The target is a DUF2690 domain-containing protein from Streptomyces, and the sequence used here may be just one domain of it.

Target sequence: MHGCTGPGCDGLAPGALGCDRADAVVTLAEHRTEEGRRVQVRYGRDCRALWARASGLRAGDRFALRLPGAPARTAGPVGEEEAAGYLATLMTGVSGPDAAAGATACLLPVHGPEECAPVR

The binder is a 67-residue minibinder that starts as: QNVRYMIDFLRREYRELVRRGKLSPEQKREYRRLIREYEETGRVDLDELREFYRSLDGKTTYSRFYQ

Predicted complex (target, then binder):
Amino acid sequence: MHGCTGPGCDGLAPGALGCDRADAVVTLAEHRTEEGRRVQVRYGRDCRALWARASGLRAGDRFALRLPGAPARTAGPVGEEEAAGYLATLMTGVSGPDAAAGATACLLPVHGPEECAPVR
Amino acid sequence: QNVRYMIDFLRREYRELVRRGKLSPEQKREYRRLIREYEETGRVDLDELREFYRSLDGKTTYSRFYQ
């Protein structure tokens, strides 16, 4: 069960309408930093939507999903309590998994350079 | 059926938005109505749920407790 598809998912959280169920989600790219931060590009098969997922963040960090031709979905700055858990940007709807070509999830740490996970 | 998952997510998001003072009295009433419908019937109207999140326009940029 899911409550949006494609453009109808734009700007909504992946968990809000059932897009992030374990049996419906694919990880298309991932990056882990030396400091233990992690970012992924996630694709919801049912919703046909992309988002970035992050963990191991520190207070003040941000992270983003970038897709050419779409608004960036930037999350944060995150608070101390949220930083320890799993976080997701809001979604960008797409026509299908092939439209994820060129998508990138980026870590934007409060200290240090941006680090990114591009889809192939 | 993942209605319970979506309602649990809604409750967590609502708690955070209330704590941050981000919700109007009308939005709080709509939340309570959605929760009451779920508690009485075990169901949620997905269009109404989507419209609730759309009414938050710009009040969230990410979600915690994503899993």

The site has two main parts. Binder helices 1 and 3 cover the target's N-terminal region, including Met1, Leu12, Gly15, Ala16, Leu17, Asp20 and Arg21. A short binder strand pairs with the target strand at Ala88, near the acidic Glu81 and Glu82. All structures and outcomes here are computed, not measured, and may not reflect real binding. Each step modifies the template, meaning the best design so far.

Step 1 is M6I, in helix 1, where the methionine rests against target Leu17 and Gly18. Predicted binding shows a large loss relative to the template. The model cannot place the variant reliably, so no particular contact explains the loss.

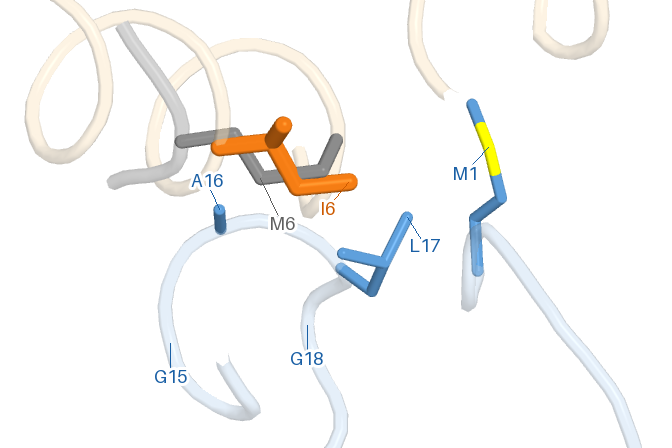
M6I near target Met1, Leu17 and Gly18, with the old side chain gray, the new one orange and target residues blue. The close-ups each come from a single predicted structure, whose polar contacts are dashed; the text follows the consensus of the predictions, so the two can differ.

Step 2 is S63F, in the strand, where the serine forms a backbone hydrogen bond with target Ala88. As a result, predicted affinity decreases sharply. No dependable complex emerges, possibly because a bulky side chain suits this strand pairing poorly.

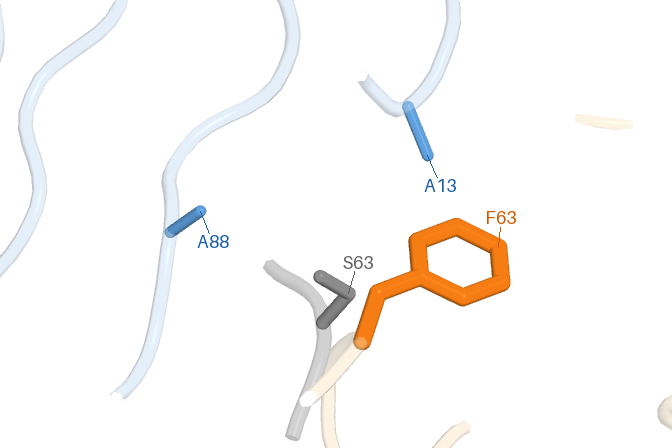
S63F with target Ala13 and Ala88.

Step 3 is Y5F, at a helix 1 tyrosine that touches target Gly15 and Asp20 and hydrogen-bonds to the latter. The takeaway is that modeled binding deteriorates badly. The binder's position becomes uncertain. Only a hydroxyl is removed, which suggests that its bond to the carboxylate matters.

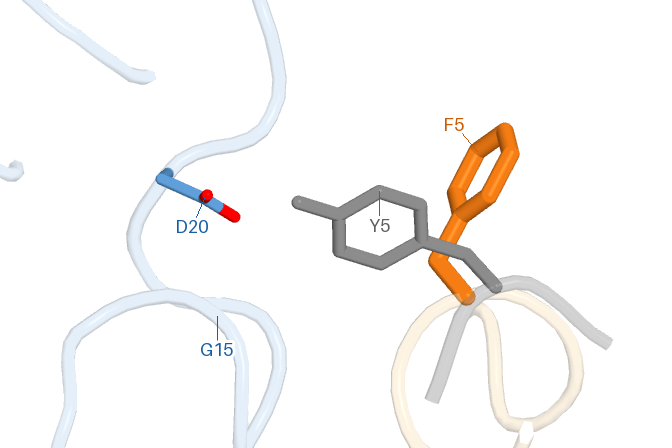
Y5F laid onto the template's pose, with target Gly15 and Asp20.

Step 4 is L46A, in helix 3, where the leucine lies against target Met1 and Gly3. The model suggests that this greatly loosens binding. It finds no clear docking arrangement, and alanine may be too short to supply the same nonpolar packing.

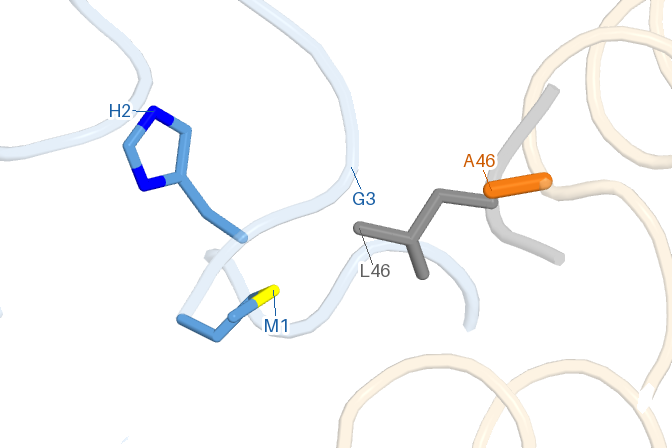
L46A with target Met1, His2 and Gly3.

Step 5 is Y53R, at a helix 3 tyrosine that covers target Ala16. When binding is computed, the result is a large loss against the template. The new contacts are unresolved, though a flexible, charged side chain is plausibly a poor partner for alanine's methyl group.

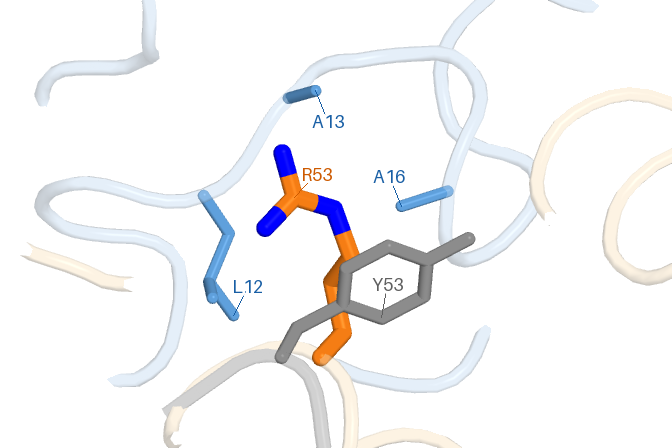
Y53R laid onto the template's pose, with target Leu12, Ala13 and Ala16.

Step 6 is L46W/Y53F, changing both the leucine on target Met1 and Gly3 and the tyrosine on target Ala16. With this pair, expected affinity falls steeply. The complex is poorly defined, and the effect of the added bulk cannot be separated from that of the missing hydroxyl.

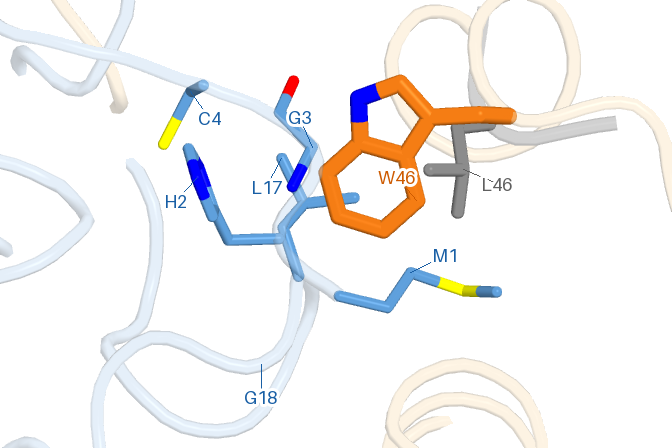
L46W laid onto the template's pose, with target Met1, Gly3 and Leu17.

Step 7 is Y53L, again replacing the ring over target Ala16. Here predicted binding deteriorates severely, and the binder has no trustworthy placement. Nonpolar character alone appears insufficient, so tyrosine's shape or reach may count.

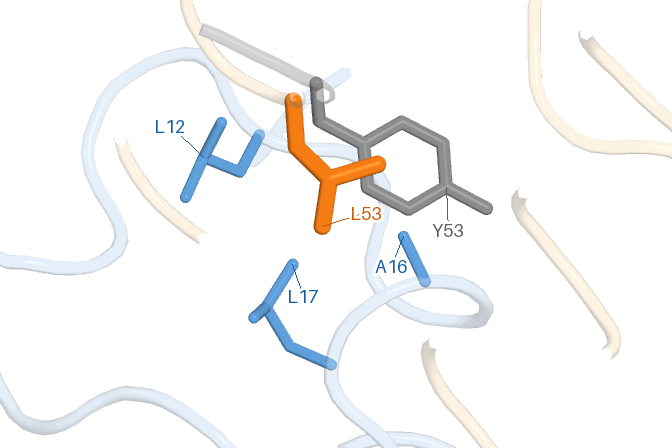
Y53L with target Leu12, Ala16 and Leu17.

Step 8 is R64S, at a strand arginine that leans on target Glu82. Modeling suggests much looser binding than the template's. The variant's contacts cannot be read with confidence, but losing a long, positive side chain beside an acid is a plausible cause.

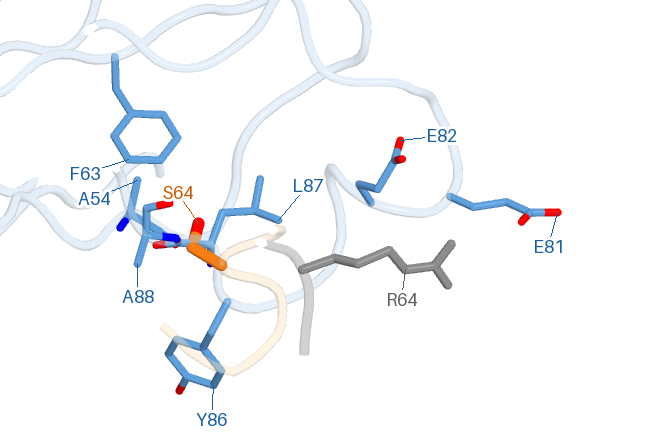
R64S laid onto the template's pose, with target Glu81, Glu82 and Leu87.

Step 9 is Y62S. This strand tyrosine nestles among target Ala75, Gly76, Val78, Glu82 and Leu87, and hydrogen-bonds to Glu82. The computed result is a large loss of binding. There is again no settled complex, and serine probably cannot fill the ring's space. That such varied substitutions all unsettle the prediction hints at a marginal starting interface, which makes each explanation tentative.

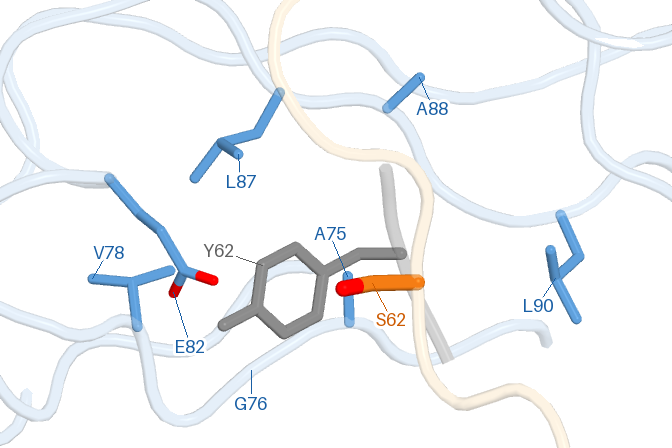
Y62S with target Ala75, Val78, Glu82 and Leu87.

Step 10 is F65S, in the loop after the strand, where the phenylalanine only grazes target Tyr86. As a result, predicted affinity increases, and this variant becomes the template. Ser65 hydrogen-bonds to target Arg53, touches Arg53, Tyr86 and Leu87, and pairs its backbone with that of Tyr86. The small polar residue probably lets the chain approach closely enough to extend the strand pairing. Elsewhere, binder Arg19 gains a salt bridge to target Glu81, binder Tyr62 bonds to the backbone of target Gly79, and binder Tyr5 shifts its packing from target Asp20 to Arg21.

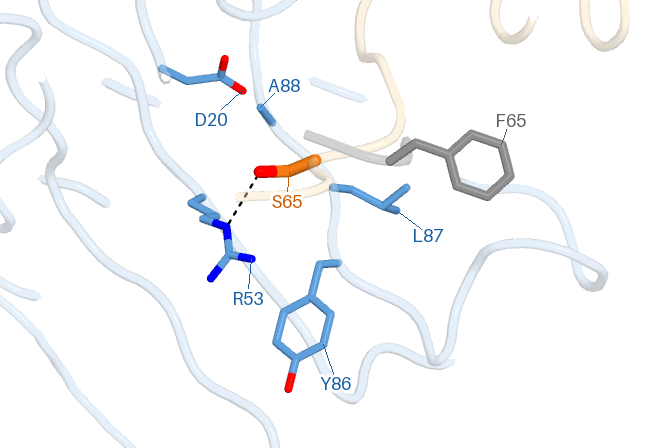
F65S with target Arg53, Tyr86 and Leu87, the old binder laid onto the new pose.

Step 11 is Y62Q, replacing the ring that sits by target Val78 and Leu87 and now bonds to both Gly79 and Glu82. The takeaway is that expected binding deteriorates. Gln62 still touches target Ala75 and bonds to Glu82, and it adds a bond to the Gly76 backbone, but the remaining packing and the Gly79 bond disappear. Binder Thr61 also loses its bond to target Gly76, and binder Arg64 its contact with Glu82. Hydrogen bonds apparently cannot stand in for the ring.

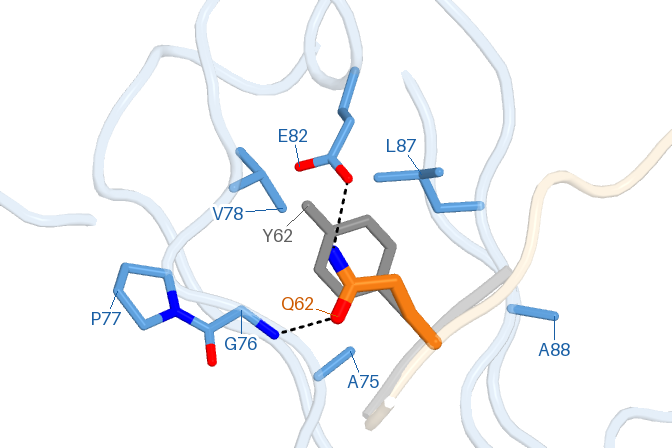
Y62Q with target Ala75, Gly76, Val78, Glu82 and Leu87.

Step 12 is R20K/R54Y. Binder Arg20, in helix 1, forms a salt bridge with target Glu82, while Arg54, in helix 3, touches target Leu12 and bonds to the backbone of Gly8 and Asp10. The modeled complex suggests that the pair loosens binding greatly. Lys20 switches to target Glu81, and Tyr54 stays on Leu12 but bonds to the Ala13 backbone instead. Binder Met6 and Leu49 both leave target Leu17, and binder Asn2 leaves Arg21. The helices may have shifted, though neither substitution can be singled out.

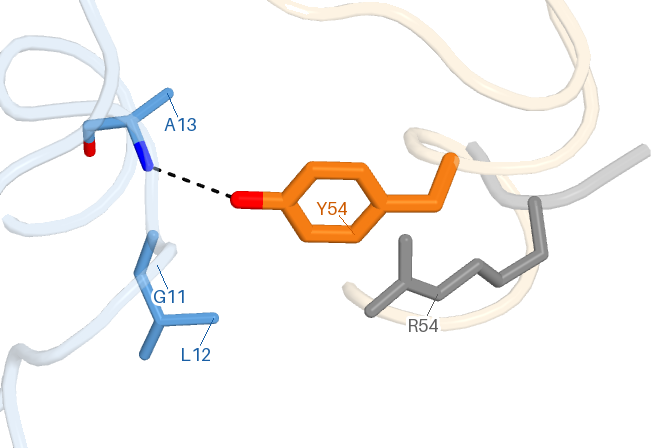
R54Y with target Gly11, Leu12 and Ala13, the old binder laid onto the new pose.

Step 13 is N2D, at the start of helix 1, where the asparagine touches target Met1 and Arg21 and bonds to the Met1 backbone. Predicted binding shows a gain over the template, and N2D is carried forward with F65S. Asp2 keeps the Met1 contacts and forms a salt bridge with Arg21. The likely benefit is a complementary charge added with almost no change of shape.

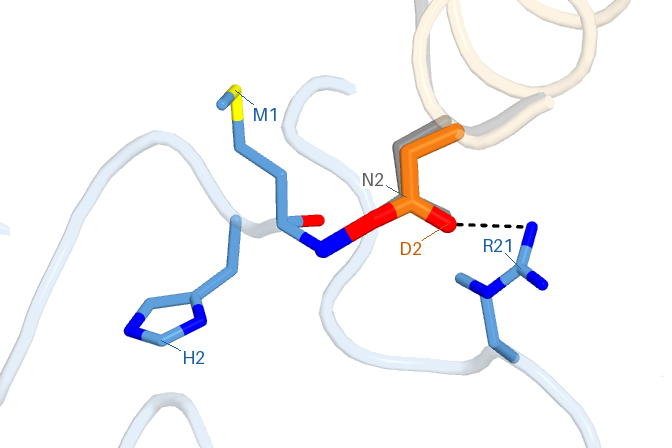
N2D with target Met1, His2 and Arg21.

Step 14 is R19N, at a helix 1 arginine that forms salt bridges with target Glu81 and Glu82. With this substitution, computed affinity decreases. Asn19 makes no lasting contact with the target, presumably because it lacks both the length and the charge to engage the acids.

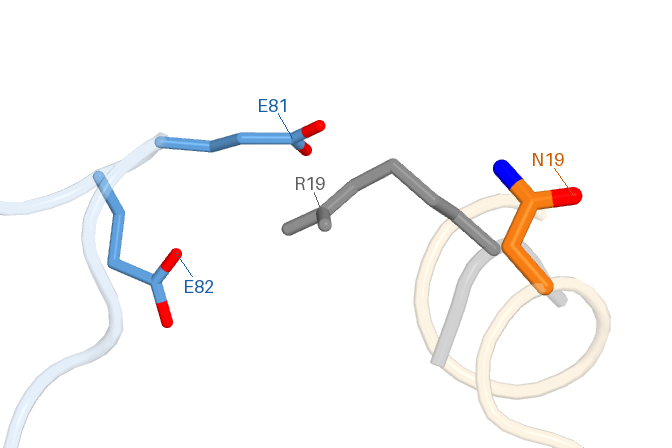
R19N with target Glu81 and Glu82.

Step 15 is F9Y, at a helix 1 ring lying across target Ala13, Gly15 and Ala16. Here modeled binding deteriorates sharply. Tyr9 retains Gly15 and Ala16 but loses Ala13. Binder Val3 and Tyr5 gain contacts with target Met1 and Gly15 respectively, while binder Arg19 loses its packing on Glu81 and its bridge to Glu82. This close-fitting, nonpolar patch may accommodate a hydroxyl poorly.

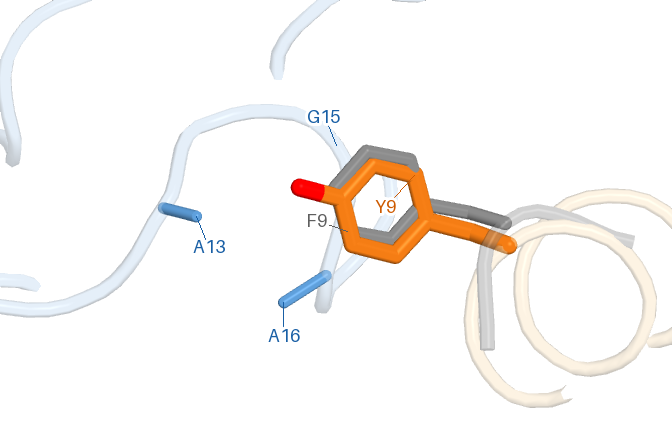
F9Y with target Ala13, Gly15 and Ala16.

Step 16 is M6I/R54H. In this template, Met6 touches target Leu17, and Arg54 touches target Leu12 and bonds to the backbone of Gly8 and Asp10. The modeled complex suggests that the pair tightens binding, and both join the template. Ile6 reaches target Met1 as well as Leu17. His54 keeps Leu12 without the backbone bonds, and binder Arg19 loses its bridge to target Glu81. Extra nonpolar packing may help, but the contacts do not clearly explain the gain. M6I alone is a large predicted loss in the starting design, so either R54H or the intervening substitutions could account for the difference.

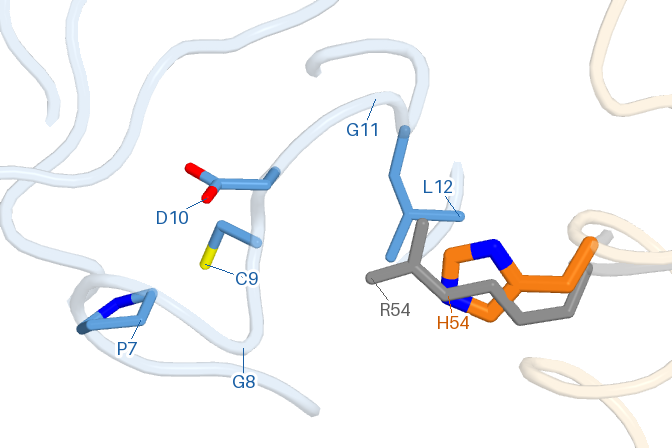
R54H with target Gly8, Asp10 and Leu12.

Step 17 is S63R, at the serine whose backbone pairs with target Ala88. The computed result is a large loss of binding relative to the template. Arg63 preserves the pairing and touches target Ala13, and binder Arg50 gains contact with target Leu12, but binder Arg19 loses its bridge to Glu82. The contacts hardly explain so large a drop, though together with S63F it suggests that this position needs a small side chain.

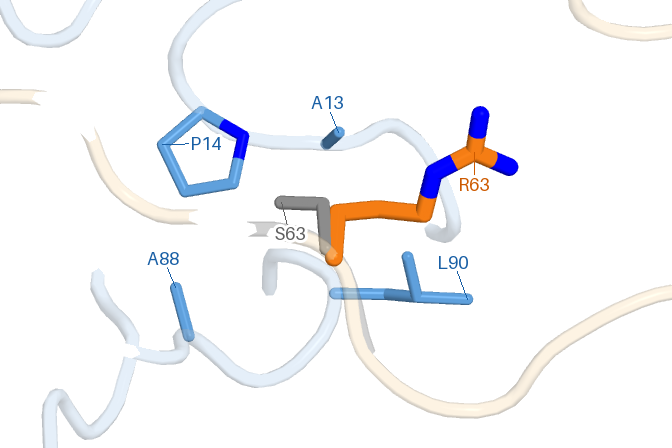
S63R with target Ala13, Pro14, Ala88 and Leu90.

The best design overall comes from step 16. It carries N2D/M6I/R54H/F65S, has a confidently modeled interface, and is predicted to bind far better than the start.

Final sequence: QDVRYIIDFLRREYRELVRRGKLSPEQKREYRRLIREYEETGRVDLDELREFYHSLDGKTTYSRSYQ

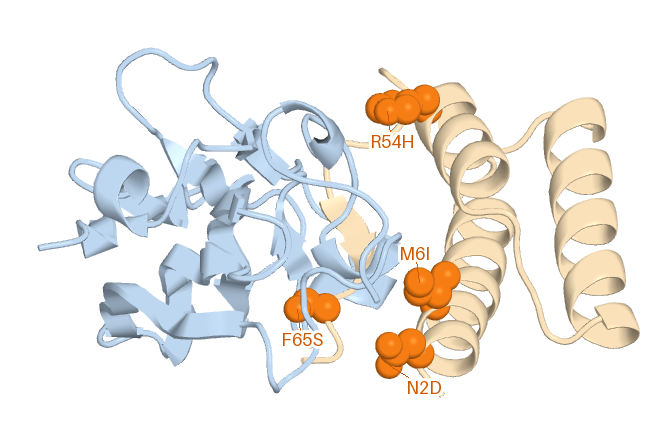
The whole final complex, with the target pale blue, the binder pale orange and the side chains that differ from the start as orange spheres.

Over the target's N-terminal region, the predictions favor close packing edged by specific polar contacts. Binder Asp2 supplies a negative charge for target Arg21, and Tyr5 a hydroxyl for target Asp20. Binder Phe9 and Tyr53 lay rings over the patch around target Ala16, while Ile6, Leu46 and Leu49 provide nonpolar cover for target Met1 and Leu17. Binder Ile6 and His54, the latter on target Leu12, are supported only as a pair.

Around the target strand, they favor a space-filling tyrosine at binder position 62, small serines at 63 and 65 where the backbones pair, and arginines at 19 and 64 facing target Glu81 and Glu82. They argue against bulk at binder position 63, a hydroxyl on Phe9, removing the hydroxyl of Tyr5, replacing the rings at 53 or 62, and shortening Leu46 or those arginines. The lessons for positions 5, 46, 53 and 64 are the least certain, since they are tested only in the apparently fragile starting design.